Student: What surface does this nanobody cover on its target, a bacterial polymerase beta nucleotidyltransferase domain-containing protein?

The target sequence is: MNGELKPEYRRRIIEILTANPKVERVVLFGSRARGEARPASDVDLALYGKDLTLADLARFQAELEETDIPQRIDLILADAIDNLSLRNQIETEGIEWFRRRREEAVP

The starting nanobody is: EVQLQASGGGLVQPGGSLRLSCAASGISVDAYRMSWYRQAPGKQREVVATIIRGNIPMYQDSVEGRFTISRDMAKNTVYLQMNSLKPEDTAVYFCNARLLSAGSKNYWGQGTQVTVSS

Backbone model:
């Protein structure tokens, strides 16, 4: 096994997180982003959104608990991180899973 | 058997400080997402601070800059240092340990009362 997360799990995680319109970006970091993951490795995700709260994260984690995804999923609020080294790591090694885009109505 | 023993509550004046402790047995605090929750009378329990692996703390907006969550691996204990306390911080505070996986594990300690009164 090369450590890649099943595409179905990724899609399902994104669906849960992005159902909340406060979520602007979702960025994978850690061992999976570096290509060092094992199949059982955690899924480390940084969530971006100026209005996201710790309560929102707690709700996301409760929803993820109800899924059959076997990996541990760790969520952090990217905007709340004071650690510049971690912030830079996410920015340099992170793999963007989602970025909210707005398309204006045609015509 | 997993036990989380929360302590350190008390009565303080506005502007005062308290340090809450959550001593864990049956789990390692570095393997779990460790959180402090609080519940004021007539209100829902709310998450106040969380610390995850890699010693990354996260805070509710109303306490950021005033509260500090930390852990001591040698004592298997999580702390909440609460400075510049305000009357709105009055609540019962609960320690929580959570590991999200298939068959998730979620443990709660007993509450410790914090009262901030002028």
């Amino acid at each position: 096994m090369n450590g890649e997360l099943k595409p179905e799990y990724r899609r399902r995680i994104i669906e849960i997180l992005t159902a909340n319109p406060k979520v602007e970006r979702v960025v994978l970091f850690g061992s999976r982003a570096r290509g060092e993951a094992r199949p059982a490795s955690d899924v480390d995700l940084a969530l971006y959104g100026k209005d996201l709260t710790l309560a929102d994260l707690a709700r996301f984690q409760a929803e993820l608990e109800e899924t059959d995804i076997p990996q541990r999923i760790d969520l952090i609020l990217a905007d709340a991180i004071d650690n510049l080294s971690l912030r830079n790591q996410i920015e340099t090694e992170g793999i963007e899973w989602f970025r909210r885009r707005r398309e204006e109505a045609v015509p | 058997e997993v036990q989380l023993q929360a302590s350190g509550g008390g009565l303080v004046q506005p502007g005062g400080s308290l340090r809450l402790s959550c001593a864990a047995s049956g789990i390692s605090v570095d393997a779990y997402r460790m959180s402090w929750y609080r519940q004021a009378p007539g209100k829902q329990r709310e998450v106040v601070a969380t610390i995850i692996r890699g010693n990354i703390p996260m805070y509710q907006d109303s306490v950021e800059g005033r509260f500090t969550i930390s852990r001591d691996m040698a004592k298997n204990t999580v702390y909440l240092q609460m400075n510049s306390l305000k009357p709105e911080d009055t609540a019962v505070y609960f320690c929580n340990a959570r590991l999200l996986s298939a068959g998730s594990k979620n443990y709660w300690g007993q509450g410790t009362q914090v009262t901030v009164s002028s």

Tutor: It covers strands and neighbouring helices and loops, including an acidic cluster of Asp42, Asp44 and Asp74, a hydrophobic patch around Leu54, Leu57 and Ile76, and a helix bearing Gln61 and Glu65. Numbering is sequential along each chain, not by an antibody scheme. All structures and binding outcomes here are computed, not measured.

Student: Does changing binder Ile56 to Val improve binding, or is it a liability?

Tutor: It's a large predicted liability. In CDR2, Ile56 rests against target Ile76 and Leu86, whereas the mutant has no reliable pose. Valine is one carbon shorter, so reach may matter here.

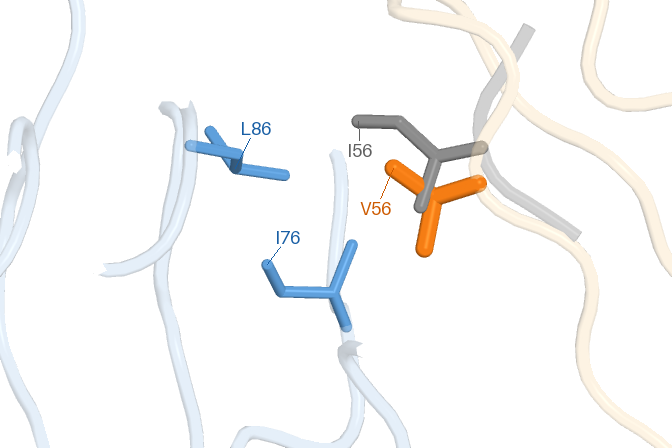
Ile56 to Val near target Ile76 and Leu86, with the old side chain gray, the new one orange and target residues blue. These views use one predicted model apiece and draw its polar contacts as dashes; the text counts only contacts that most of the models share.

Student: Is binding preserved, improved or reduced following binder Arg53 to Tyr?

Tutor: Greatly reduced, in the prediction. This CDR2 arginine forms salt bridges with target Asp42, Asp44 and Asp74. With tyrosine, no convincing complex emerges, probably because the acidic cluster loses its positive partner.

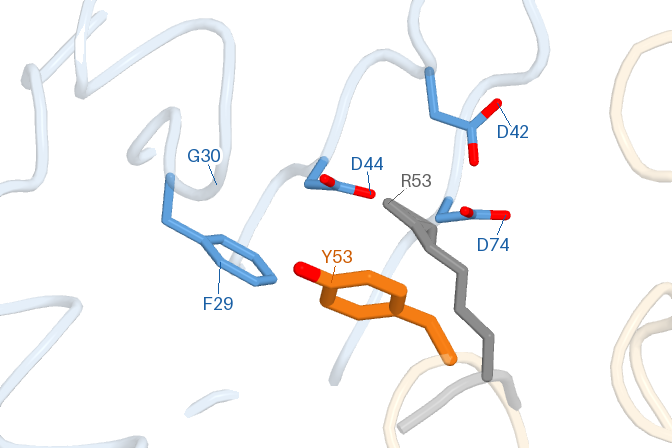
Arg53 to Tyr beside target Asp42, Asp44 and Asp74.

Student: Is binding enhanced by binder Met58 to Trp?

Tutor: No, predicted binding is sharply diminished. Met58, in CDR2, lies against target Leu54, Leu57 and Ile76, and the mutant cannot be placed with confidence. A bulky, rigid ring may not fit where flexible methionine does.

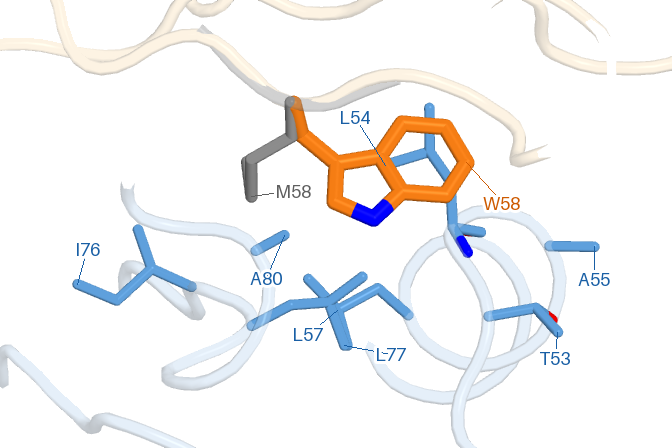
Met58 to Trp, laid onto the earlier pose, near target Leu54, Leu57 and Ile76.

Student: Does binder Gly54 to Tyr disrupt the association?

Tutor: No, association is predicted to be promoted. Glycine makes no lasting contact from this CDR2 site, while tyrosine meets target Phe29 and Asp44 and hydrogen bonds to the latter. A ring with a hydroxyl seems suited to that aromatic and acidic pair. Binder Ile56 also gains target Ala80. This mutant becomes the running best.

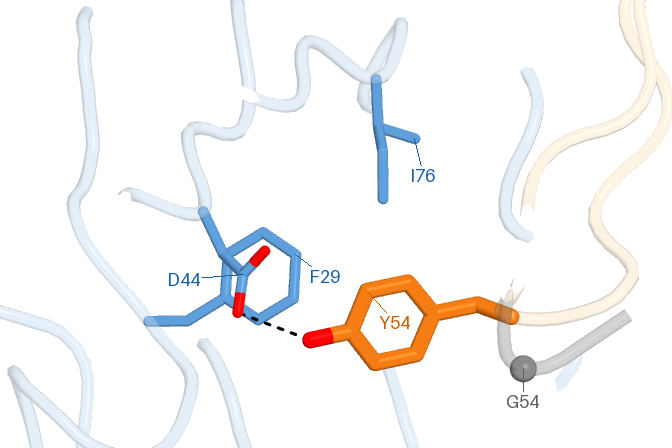
Gly54 to Tyr with target Phe29, Asp44 and Ile76.

Student: With Arg53 to Gly and Tyr59 to Trp, how does the binder compare with the running best?

Tutor: It is expected to bind far worse, and has no dependable pose. Glycine cannot replace arginine's salt bridges, while binder Tyr59 only grazes target Leu54 to begin with. Lost charge is the likelier cause, but the substitutions aren't separated.

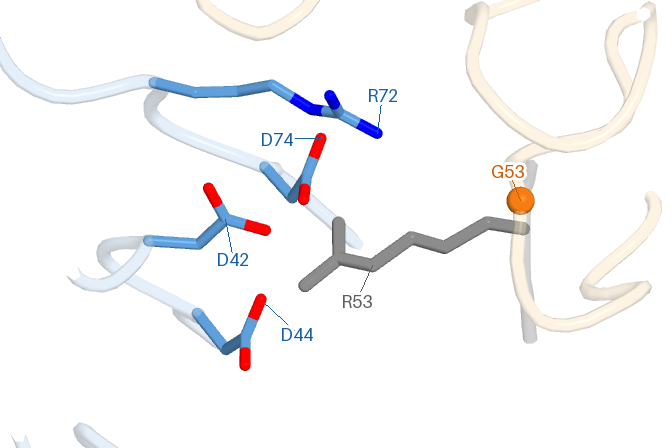
Arg53 to Gly, laid onto the earlier pose, near target Asp42, Asp44, Arg72 and Asp74.

Student: What is the binding consequence of binder Ser101 to Gly with Lys105 to Glu?

Tutor: None, or nearly none, as modelled. In CDR3, position 101 brushes the target loop from Ile69 to Arg72 either way, and position 105 has no stable contact with either side chain. Binder Ala102 gains a backbone hydrogen bond with target Pro70, but the pair isn't kept.

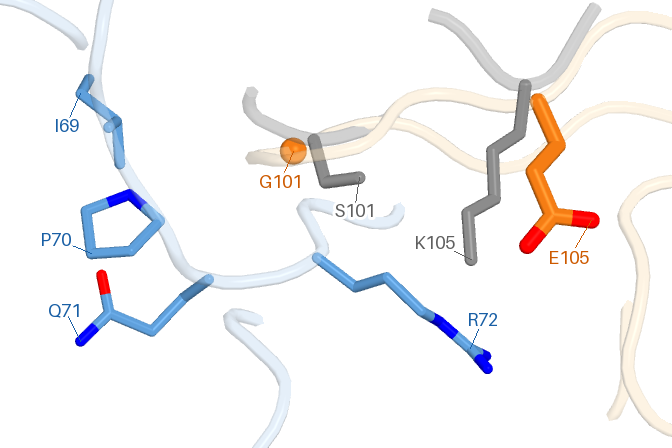
Ser101 to Gly and Lys105 to Glu, with target Ile69 through Arg72.

Student: Does binder Ser101 to Gly alone improve binding, or is it a liability?

Tutor: It improves predicted binding and is carried forward. Glycine only skims target Ile69 and Gln71, so contacts don't explain the gain; backbone freedom might. The comparison suggests that Lys105 to Glu cancels the benefit in the double mutant.

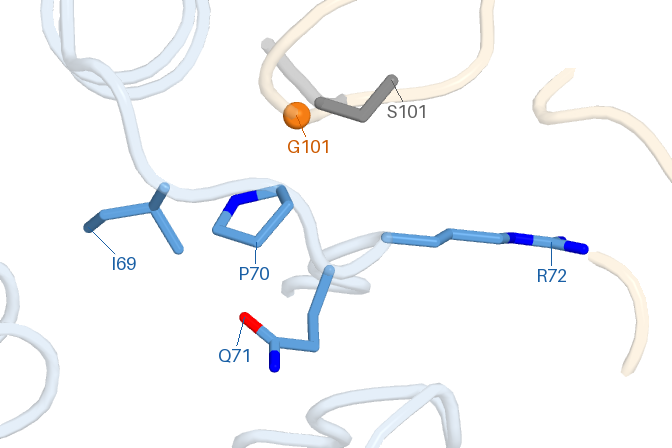
Ser101 to Gly beside target Ile69 through Arg72.

Student: Is binding preserved, improved or reduced following binder Gly103 to Asp?

Tutor: Preserved, by prediction. Neither residue holds onto the target from this CDR3 site. Binder Ala102 trades a backbone hydrogen bond with target Ile69 for one with Pro70, while binder Arg98 and Leu100 lose packing against target Glu65 and Ile73, respectively. Glycine stays.

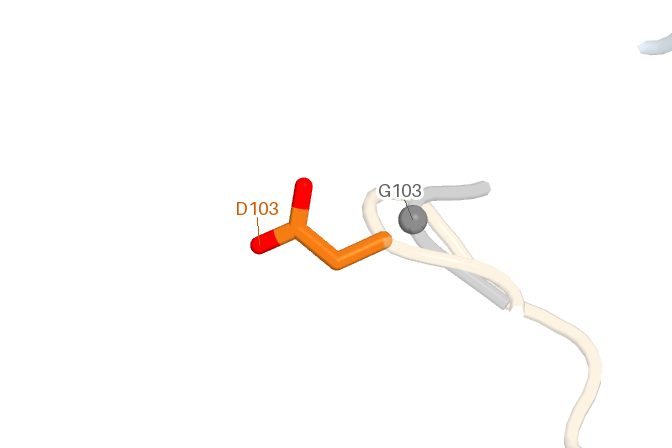
Gly103 to Asp, with no target residue near enough to draw.

Student: Is binding enhanced by binder Gly101 to Thr?

Tutor: No, computed binding is diminished. Threonine presses against target Arg72, where glycine only brushes the loop. Added contact need not help: a branched side chain may restrict the backbone.

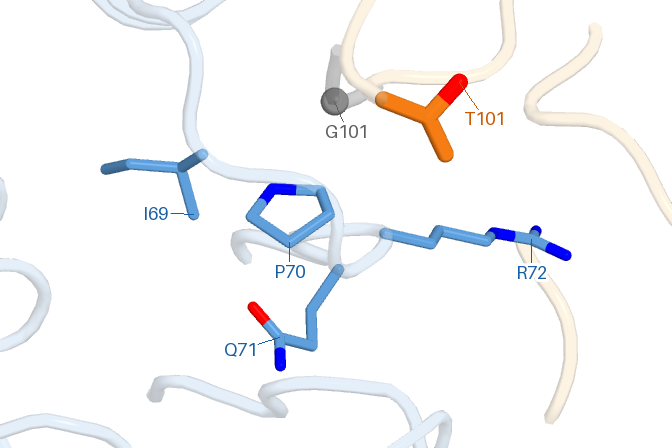
Gly101 to Thr beside target Ile69 through Arg72.

Student: Do binder Ile56 to Gln and Leu100 to Phe together disrupt the association?

Tutor: Yes, severely, in the prediction. Leu100, in CDR3, nestles among target Gln61, Leu64, Glu65, Ile73 and Leu75, with a backbone hydrogen bond to Ile73. Phenylalanine sits against target Asp42 and Asp74 instead. Binder Gln56 keeps target Ile76 and Ile81 and hydrogen bonds to the backbone of Ala80 and Asp82, but loses Leu86. Both hydrophobic sites seem disturbed, so neither substitution takes sole blame.

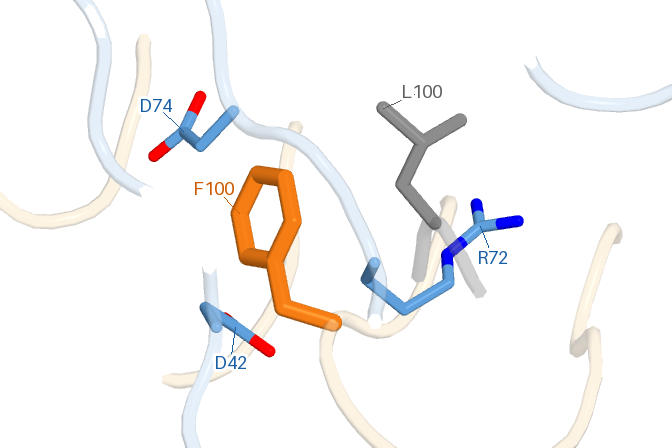
Leu100 to Phe, with the old binder laid onto the new pose, near target Asp42, Arg72 and Asp74.

Student: Following Tyr32 to Lys, how does the binder compare with the running best?

Tutor: It is predicted to bind far worse. This CDR1 tyrosine hardly reaches target Arg72. Lysine forms a salt bridge with target Asp42 but also brings its positive charge against Arg72. Repulsion, or loss of the ring's support for CDR1, may outweigh the bridge.

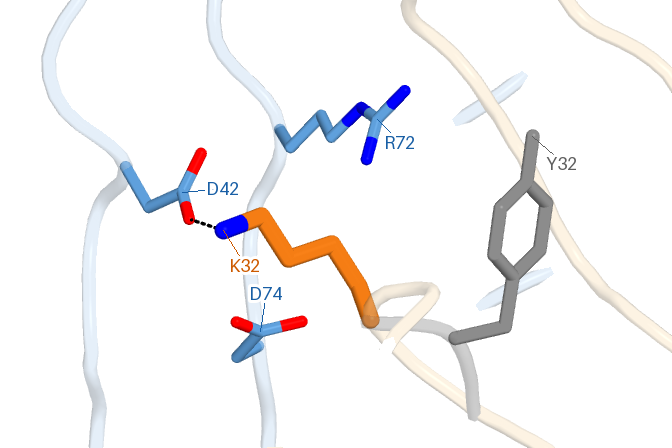
Tyr32 to Lys with target Asp42, Arg72 and Asp74.

Student: What verdict describes the consequence of binder Arg33 to Thr with Arg53 to Lys?

Tutor: Improvement, as predicted, and both are carried forward. In CDR1, Arg33 contacts target Gln61 and hydrogen bonds to the Leu75 backbone, whereas threonine just grazes Gln61 and Asp74. Lys53 keeps the salt bridges to the acidic cluster and packs against target Asp74. Elsewhere, binder Val47 gains target Ala58, binder Met58 gains target Ala80, and binder Ala102 bonds to the backbone of target Pro70. The interface may settle more closely, though neither substitution can be credited alone.

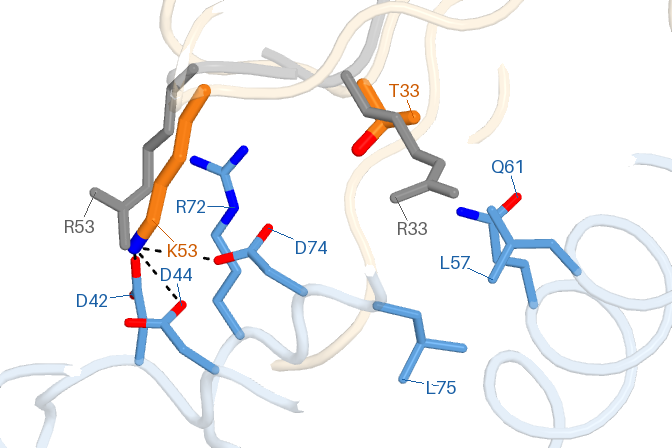
Arg53 to Lys and Arg33 to Thr, with target Asp42, Asp44, Gln61, Asp74 and Leu75.

Student: Does binder Ser104 to Thr improve binding, or is it a liability?

Tutor: It's a predicted liability. Both residues contact target Glu65 from CDR3, but binder Ile56 loses target Ala80. The extra methyl may shift the fit; the local contacts offer no clear explanation.

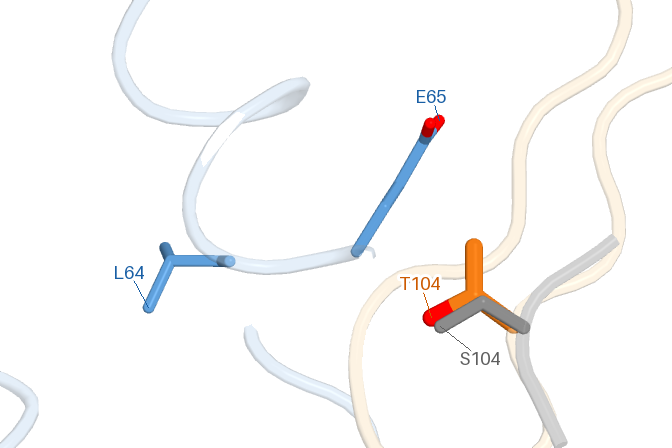
Ser104 to Thr near target Leu64 and Glu65.

Student: Is binding preserved, improved or reduced following binder Tyr54 to Ser?

Tutor: Reduced, as modelled. Serine gives up the packing against target Phe29 and Asp44 and the hydrogen bond, and binder Ile56 and Met58 lose target Ala80. Its hydroxyl presumably cannot reach as far as tyrosine's.

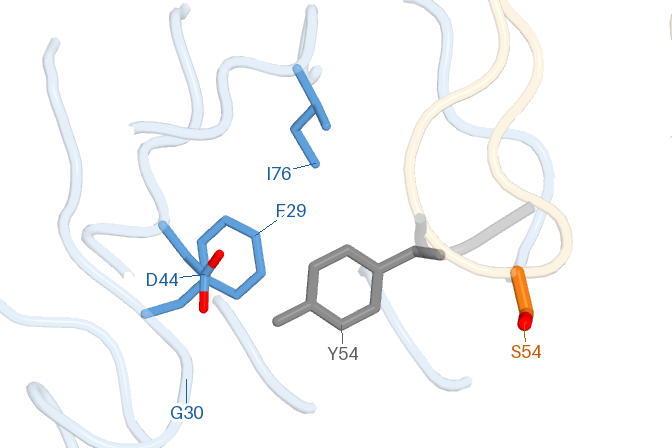
Tyr54 to Ser with target Phe29, Asp44 and Ile76.

Student: Is binding enhanced by binder Tyr54 to Pro?

Tutor: No, it is predicted to be diminished. Proline also loses hold of target Phe29 and Asp44. Together with glycine and serine, it suggests that small residues leave this surface unused.

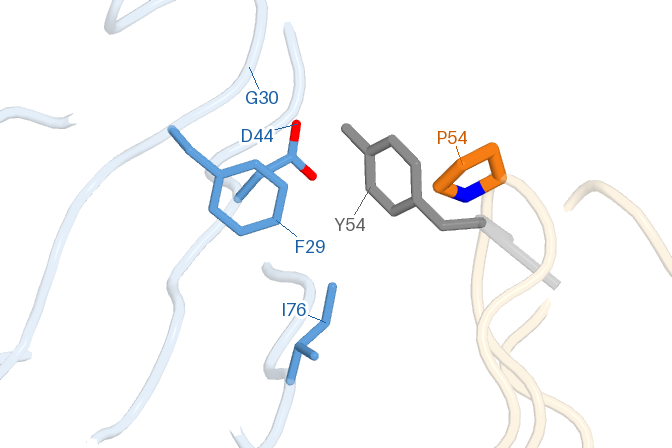
Tyr54 to Pro with target Phe29, Asp44 and Ile76.

Student: Does binder Asn106 to Ile disrupt the association?

Tutor: Yes, the modelled association weakens. This CDR3 asparagine touches target Glu65 and hydrogen bonds to it. Isoleucine keeps the contact without the bond, probably a poor trade beside a carboxylate. Binder Leu100 also loses target Leu64.

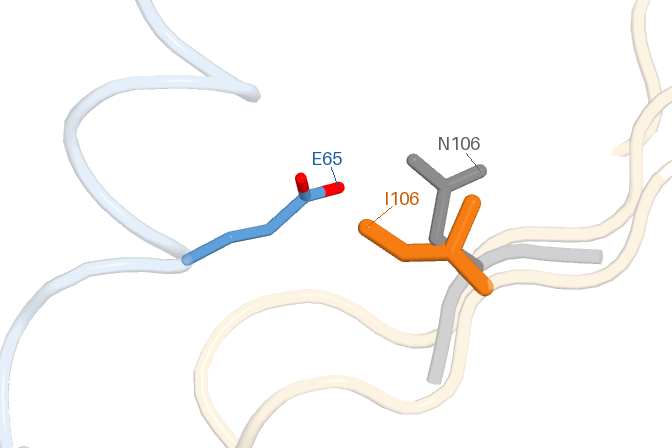
Asn106 to Ile beside target Glu65.

Student: Following Gly101 to Ser, how does the binder compare with the running best?

Tutor: It is expected to bind worse. Both residues lightly touch target Ile69 through Arg72, so contacts don't account for it. Glycine outdoing both serine and threonine suggests a backbone preference.

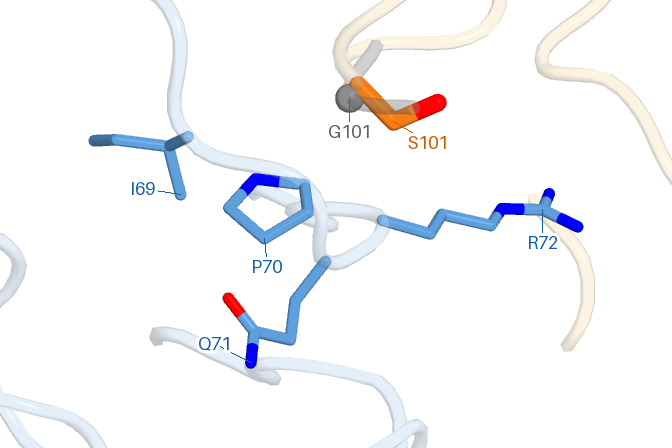
Gly101 to Ser beside target Ile69 through Arg72.

Student: What is the consequence of binder Arg98 to Glu?

Tutor: Decline, and a large one in the prediction. Arg98, in CDR3, lies against target Gln61 and Glu65 and forms a salt bridge with Glu65. Glutamate puts a negative charge there instead, which likely repels. Binder Leu100 also loses packing against target Ile73.

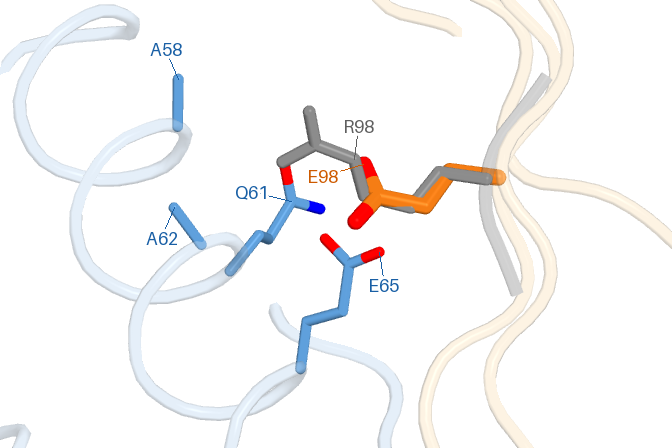
Arg98 to Glu with target Ala58, Gln61, Ala62 and Glu65.

Student: Does binder Arg98 to Leu improve binding, or is it a liability?

Tutor: It improves predicted binding and is kept. Leucine still rests against target Gln61 but has no bridge to Glu65. Positive charge thus appears dispensable here: a compact nonpolar side chain may suit this helix, and glutamate's penalty probably reflects its own charge.

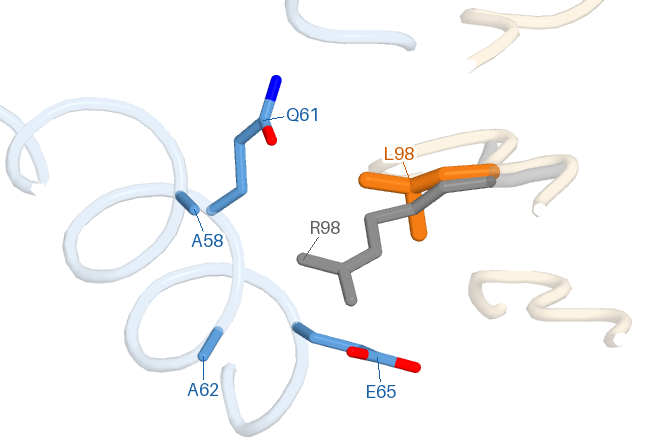
Arg98 to Leu with target Ala58, Gln61, Ala62 and Glu65.

Student: Which design is best overall?

Tutor: The binder carrying Arg33 to Thr, Arg53 to Lys, Gly54 to Tyr, Arg98 to Leu and Ser101 to Gly. It is predicted to bind far better than the start, with a confidently modelled interface.

Its sequence is: EVQLQASGGGLVQPGGSLRLSCAASGISVDAYTMSWYRQAPGKQREVVATIIKYNIPMYQDSVEGRFTISRDMAKNTVYLQMNSLKPEDTAVYFCNALLLGAGSKNYWGQGTQVTVSS

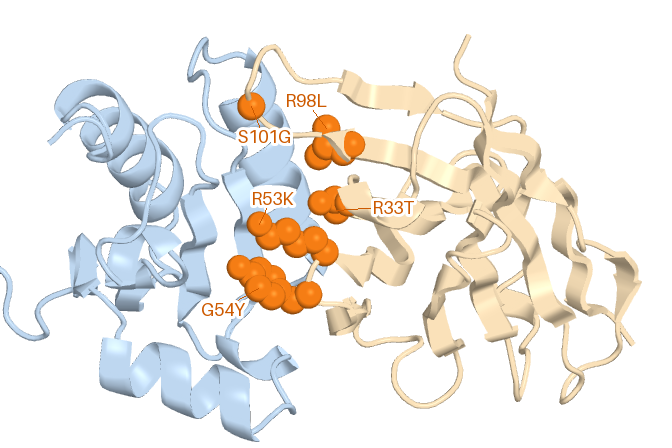
The whole final complex, with the target pale blue, the binder pale orange and side chains that differ from the start as orange spheres.

Student: What does this target want from a binder?

Tutor: In CDR2, the predictions favor a positive residue at 53 for the target's acidic cluster, and tyrosine at 54 for target Phe29 and Asp44. Binder Ile56 and Met58 cover the hydrophobic patch, alongside Val47, Thr50 and Ile52.

In CDR3, they favor leucine at 98 against target Gln61, leucine at 100 between the target's helix and Ile73, and glycine at 101, next to Ala102 and its backbone bonds to the target loop. Small, polar Ser104 and hydrogen-bonding Asn106 suit target Glu65.

On the binder, they argue against removing the charge at 53, shrinking 54 or 56, adding bulk at 58, 101 or 104, and losing the hydrogen bond at 106. They also disfavor like charges side by side, as with lysine at 32 near target Arg72 or glutamate at 98 near target Glu65.